Designing a Minibinder for Ribosomal Protein bL21

A threonine stands out at this site, a small polar residue beside a hydrophobic patch of phenylalanine, isoleucine, leucine and valine. It belongs to our target, large ribosomal subunit protein bL21 from the Parcubacteria group.

Target sequence: MDFAIIQTYGKQYTVAEGDVIKLSVRMEENSKTMNFDEVLLVHKDGKTVVGKPFISNASVAGEVVDQGRDRKIIIFKYKPKKRYRVTRGHRQDFARVKIGKITA

Starting minibinder, 90 residues: GKRPKVSLTKKKDGTVSVFADGEKVMTFNPKKDKGFKQFRKDGKFPAVMYDPKSDIYFLYQIDKDYSVVLEADKNQNILKVQEVDLTEDQ

In silico complex, binder last:
Amino acid sequence: MDFAIIQTYGKQYTVAEGDVIKLSVRMEENSKTMNFDEVLLVHKDGKTVVGKPFISNASVAGEVVDQGRDRKIIIFKYKPKKRYRVTRGHRQDFARVKIGKITA
Amino acid sequence: GKRPKVSLTKKKDGTVSVFADGEKVMTFNPKKDKGFKQFRKDGKFPAVMYDPKSDIYFLYQIDKDYSVVLEADKNQNILKVQEVDLTEDQ
């Protein structure tokens, strides 16, 4: 099975064709595709190539299949002397991207 | 597809457990098991990928200055290790 490890938006993802990954990003409304060119590792046709740190001329195609906004809750540490805690909601833009062809 | 869902967990003592479709298939500790010594204790511990065609587990630590890829079978036999360390002088 072919797979790759990509780095995007400060995170690493292990991906194979057909996978759906969730990115914490705001996509432009007309964006339908992405290309991931920061590829740390490719396993393809039984051969594993490790980047130094990135593999030259490697890329992974992506198709934006969903986008929206999530809620991210920030929980502050409990303060025993005051006996109170604070929970705050935070909205985060996201995109779900279906992984396509791995080129190396 | 045919790909089982694989994941791993790491305990504070460094013990790593690998799961495939919810079942534990490997357990090792890089500090104690010499076959896994190339994994750095203070790095984010490796992700895992499984290839059902070859029945090989790929365990890896990938960072900007250090990368290790270890290929093992379900019996924890180490089949191949690739290491790239960019922090050392050439």

All structures and binding outcomes here are computed, not measured. Residues belong to the binder unless marked as the target's.

That threonine is target T14, and it begins hydrogen-bonded to binder Y60. Binder strands 5 to 8 cover the target's F3, I5, L40, L41 and V50, while a binder loop reaches target M1 and D19. Each mutant is made from, and compared with, the current lead, meaning the best design so far.

1. Q: What does E71L do to the binder's predicted affinity? A: It lowers it, so the starting design stays. E71, on strand 7, only grazes target T48, yet with leucine no reliable complex is predicted. A polar side chain may suit this edge better, though so faint a contact explains little.

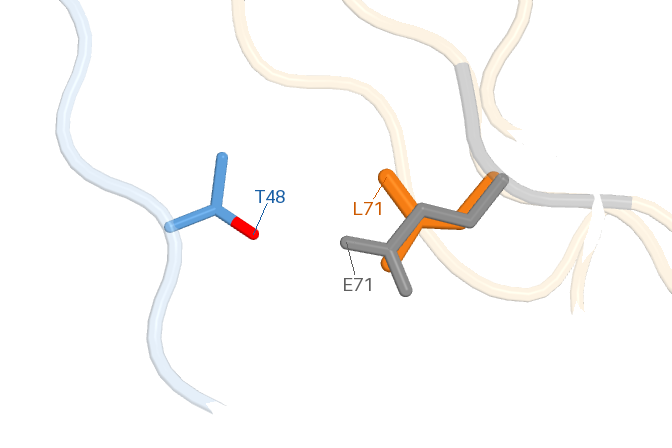
E71L beside target T48, with the old side chain gray, the new one orange and the target blue. The close-ups each come from a single predicted structure, whose polar contacts are dashed; only those that persist from model to model count as bonds in the text.

2. Q: Up, down or flat: where does R40Y send predicted binding? A: Up, and this mutant becomes the current lead. Neither arginine nor tyrosine at this strand 4 position keeps a steady contact with the target at this stage, so direct contacts do not explain the gain.

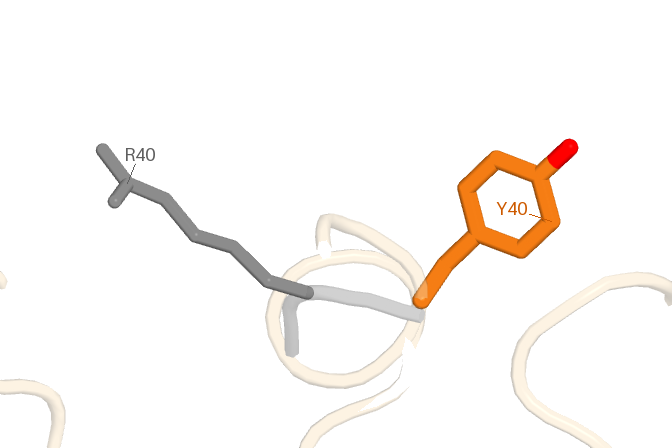
R40Y, with no target residue near enough to draw.

3. Q: Is the mutant with R3A, D51Q, Y60F and V84A predicted to improve on the current lead? A: No, it is a large step backward and is dropped. In the current lead, loop residue R3 forms a salt bridge with target D19, D51 on strand 5 hydrogen-bonds to target M1 and H43, and Y60 on strand 6 bonds to target T14. V84 on strand 8 rests against target V50 and K52. The mutations remove or alter all these contacting groups, and no dependable binding mode remains, but we cannot blame any one alone.

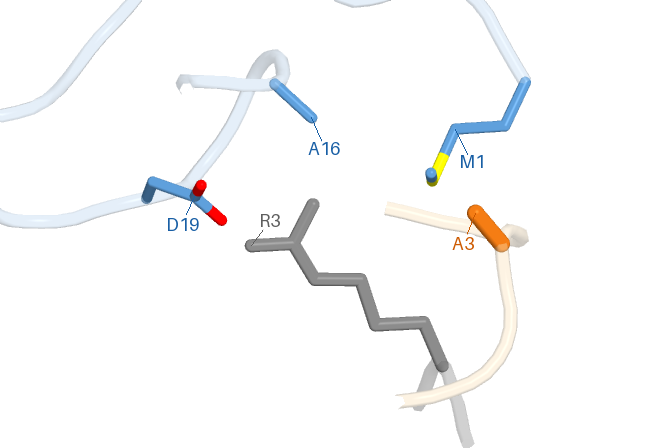
R3A with target M1, A16 and D19.

4. Q: How does I62A change the modelled affinity? A: It lowers it, and isoleucine stays. I62, on strand 6, lies against target L40 and makes a backbone hydrogen bond to target Q12. Alanine merely brushes that glutamine, while Y60 gains contact with target L41 but loses its bond to target T14. A methyl group is probably too small to fill this hydrophobic spot.

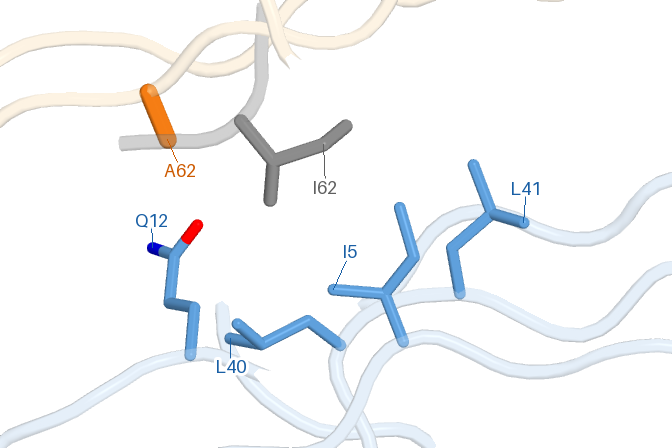
I62A with target I5, Q12, L40 and L41.

5. Q: Does computed binding go up, down or stay flat with Y50H, K53Q, Y60F and E71D? A: Far down, so none is kept. Y50 on strand 5 and K53 in a loop only skim target M1, whereas Y60 and E71 hydrogen-bond to target T14 and T48. The mutant cannot be placed with confidence. Losing the Y60 hydroxyl and shortening the acid are plausible causes, but neither is tested alone.

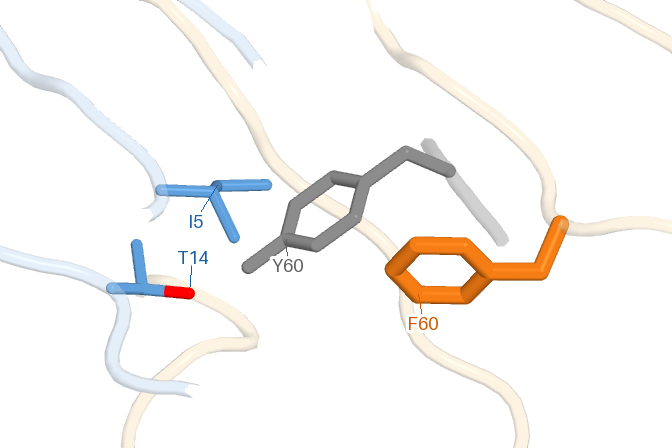
Y60F with target I5 and T14.

6. Q: Should we expect V69S to bind better than the current lead? A: No, it is a predicted step backward, and valine stays. V69, on strand 7, nestles against target L41 and V50, and with serine no convincing complex emerges. A small polar side chain is presumably a poor partner for those two hydrocarbon groups.

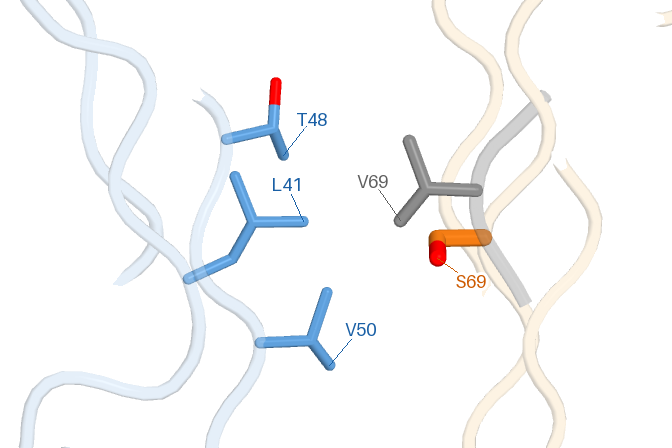
V69S with target L41, T48 and V50.

7. Q: What do R3K, I62R, Q82Y and V84N do to predicted affinity? A: They lower it sharply and are discarded. R3 pairs with target D19, I62 meets target L40, and Q82 on strand 8 bonds to the backbone of target T48 while joining V84 against target V50. The mutant has no reliable placement. Putting charged or polar groups against hydrophobic surface may contribute, though the four effects cannot be separated.

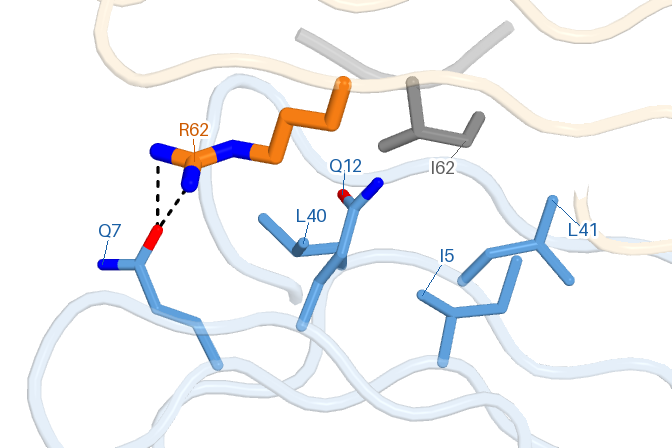
I62R with target I5, Q7, Q12, L40 and L41.

8. Q: Up, down or flat: how do V6L, Q38H, A47S and I62L affect modelled binding? A: Up, and all four enter the current lead. L62 keeps the backbone bond to target Q12 and the contact with target L40, and also reaches target I5 and L41. Positions 6, 38 and 47, on strands 1, 4 and 5, make no lasting contact before or after. Leucine's branching may fit the patch better, but the credit belongs to the set.

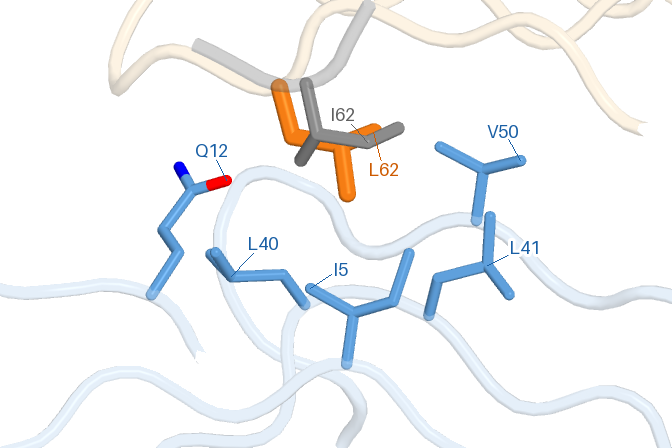
I62L with target I5, Q12, L40, L41 and V50.

9. Q: Are Y50A, F58H, E71D and V84G together a predicted improvement? A: No, they are a long step backward, and the current lead stands. F58, on strand 6, lies against target F3 and H43, and V84 against target V50 and K52. E71 bonds to target T48, and Y50 hardly reaches target M1. No trustworthy complex is found for the mutant, perhaps because a more polar ring and a missing valine side chain weaken packing in separate places.

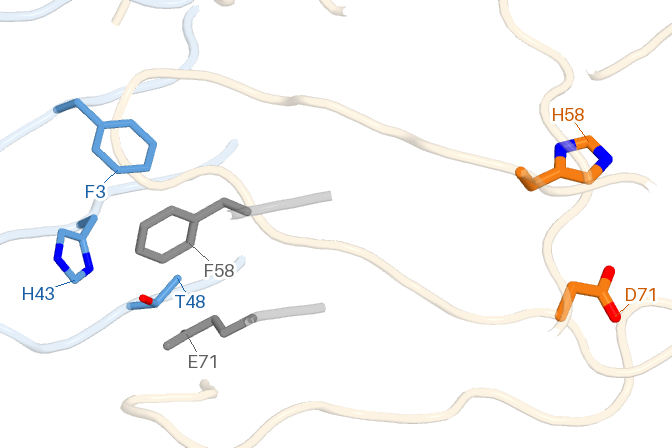
F58H and E71D with target F3, H43 and T48.

10. Q: What happens to computed affinity with F36Y, P46F, K53E and A72L? A: It rises, and all four are carried forward. F36, on strand 4, has no steady contact, but Y36 lies against target M1, T14 and D19 and hydrogen-bonds to that aspartate. The binder shifts, so that H38 meets target Y13 and bonds to target T14, R3 leaves target M1 and D19, and D51 stops packing against target M1. Position 53 still only grazes that methionine, and positions 46 and 72, on strands 5 and 7, remain unengaged. The new hydroxyl is an attractive explanation, though it is not isolated.

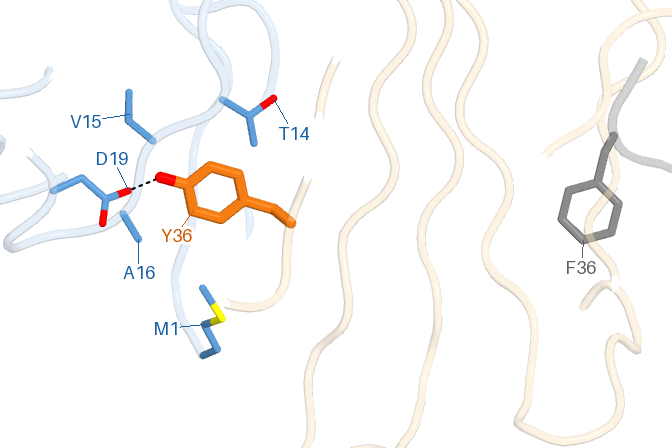
F36Y with target M1, T14, V15, A16 and D19.

11. Q: Is predicted binding up, down or flat with F19Y? A: Flat, so phenylalanine stays. Neither ring at this strand 2 position engages the target steadily, and L62 loses its contact with target L40 at no evident cost. The added hydroxyl seems to have no target partner.

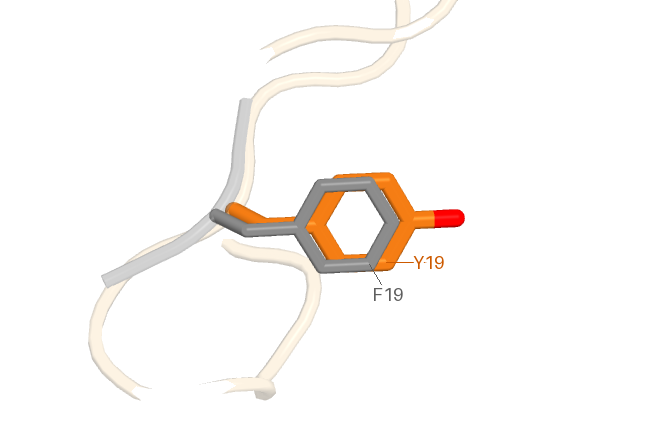
F19Y, with no target residue within drawing range.

12. Q: Is I78V predicted to improve on the current lead? A: No, the two are roughly equal, and it is not adopted. This loop position holds no steady target contact with either residue, which may be why trimming a carbon matters little. Y36 picks up target V15 without a clear benefit.

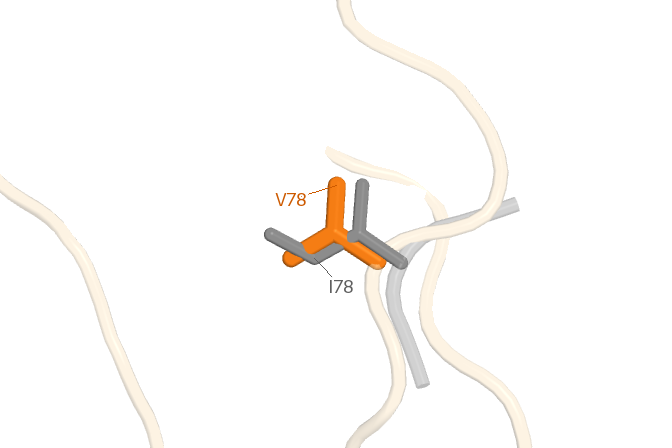
I78V, with no target residue close enough to show.

13. Q: What does Y60M do to the expected affinity? A: It lowers it, so tyrosine stays. Y60 now sits against target I5 and L41, while methionine touches target I5 and L40. A new salt bridge from K34 to target D19 and contact between V69 and target V50 do not compensate. The broad, rigid ring probably fills this patch better than a flexible chain.

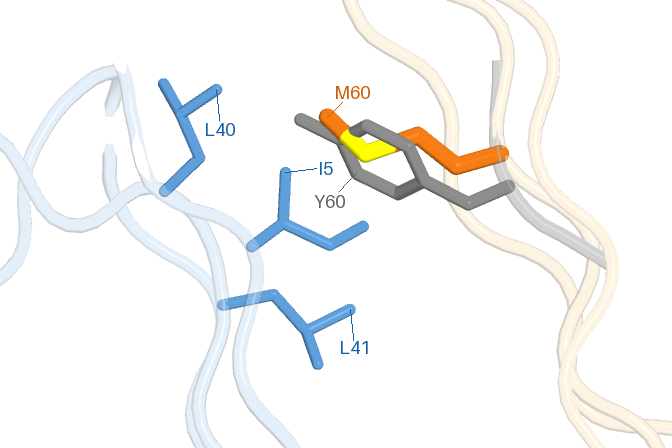
Y60M with target I5, L40 and L41.

14. Q: Up, down or flat: what is the binding prediction for F39L, S67H, Q76M and I78V? A: Up, and this mutant becomes the current lead. S67, on strand 7, scarcely reaches target V50 and G51. H67 presses against target L40, V50, G51 and P53 and hydrogen-bonds to the glycine's backbone. Elsewhere, F45 gains target Y13 and L62 loses target L40. Position 39 on strand 4 and loop positions 76 and 78 have no steady contact either way. Histidine's reach is the likeliest cause, but only I78V has been tried alone, with little effect.

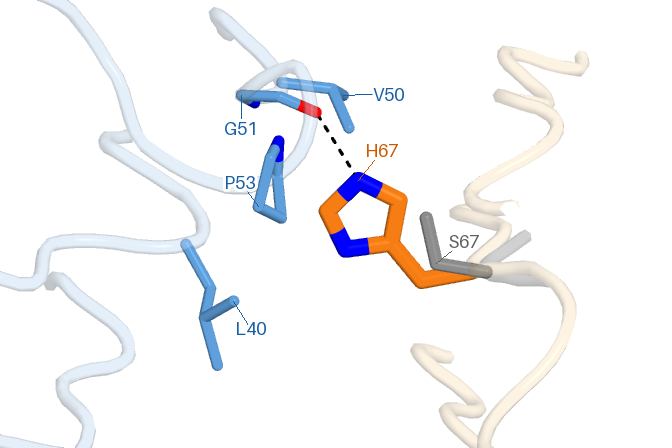
S67H with target L40, V50, G51 and P53.

15. Q: Is the mutant with F58Y, Y60E, E71I and Q82S expected to bind better? A: No, it is predicted to be far weaker and is set aside. F58 and Y60 cover target F3, H43, I5 and L41, Q82 bonds to the backbone of target T48, and E71 brushes that threonine. The mutant finds no convincing fit. Burying a glutamate against hydrophobic residues looks costly, although the other mutations may hurt too.

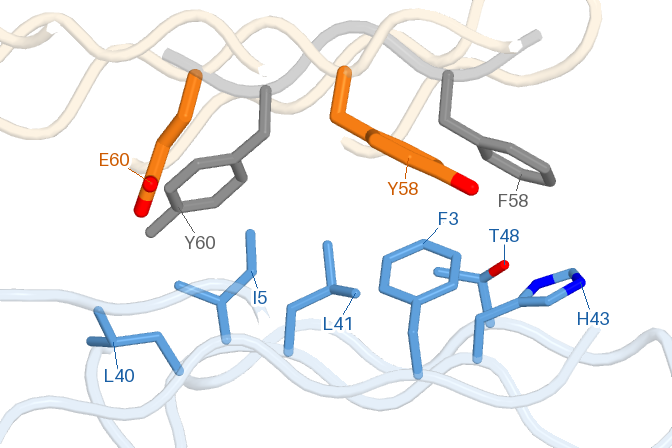
F58Y and Y60E with target F3, I5, L40, L41, H43 and T48.

16. Q: What do F58W, L62M, E71I and V84F do to modelled affinity? A: They lower it greatly, and none is kept. In the current lead, F58 meets target F3 and H43, L62 target Q12 and V84 target K52, while E71 skims target T48. Every replacement is hydrophobic, yet no reliable complex results. The larger rings may crowd the interface, and E71I echoes the unfavorable E71L, but the cause is unresolved.

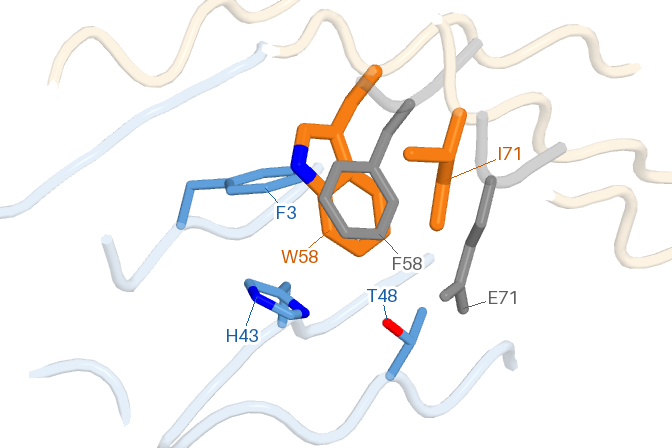
F58W and E71I with target F3, H43 and T48.

17. Q: Does L86F move predicted binding up, move it down or leave it flat? A: Up, and the mutation is kept. Both residues at this loop position rest against target P53. Aromatic rings often stack well on proline, so the gain may reflect a better fit to the same partner.

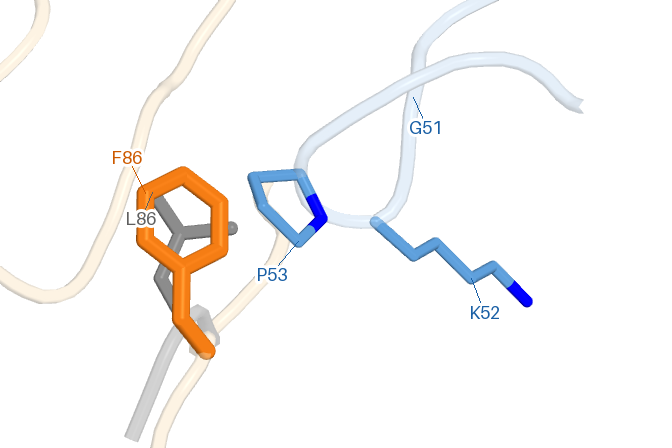
L86F with target G51, K52 and P53.

This mutant is the best design overall and is predicted to bind far better than the start. It carries V6L, F36Y, Q38H, F39L, R40Y, P46F, A47S, K53E, I62L, S67H, A72L, Q76M, I78V and L86F.

Final sequence: GKRPKLSLTKKKDGTVSVFADGEKVMTFNPKKDKGYKHLYKDGKFFSVMYDPESDIYFLYQLDKDYHVVLELDKNMNVLKVQEVDFTEDQ

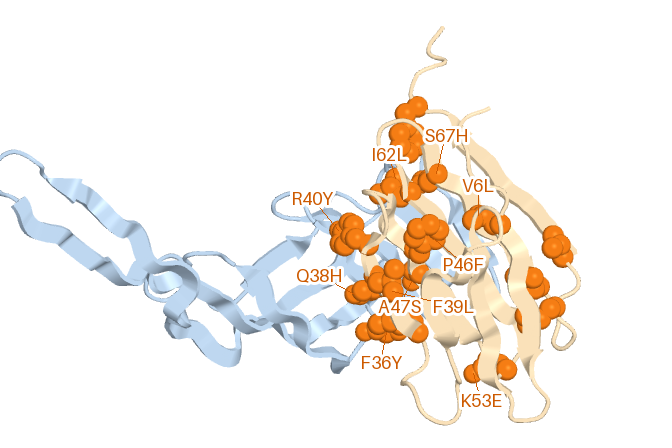
The final complex, with the target pale blue, the binder pale orange and side chains that differ from the start as orange spheres.

So what does this target want? The predictions favor a well-fitted hydrophobic center, with M49 and F58 over target F3, the ring of Y60 over target I5 and L41, V69 against target L41, and a leucine-sized side chain at 62. Along the target's loop from G51 to P53, they favor a histidine at 67 that bonds to the backbone, valine at 84 and an aromatic ring at 86.

Around that center, they favor hydrogen-bonding side chains. In the final model, Y36 bonds to target D19, and Y36, H38 and S47 all bond to target T14. Y40 now bonds to target Q12, and D51 to target M1 and H43. The predictions argue against alanine at 62, serine at 69, methionine in place of the ring at 60 and leucine in place of E71. They also discourage replacing several established contacts at once, since the gains here come from keeping the character of the center, often while adding contacts around its edge.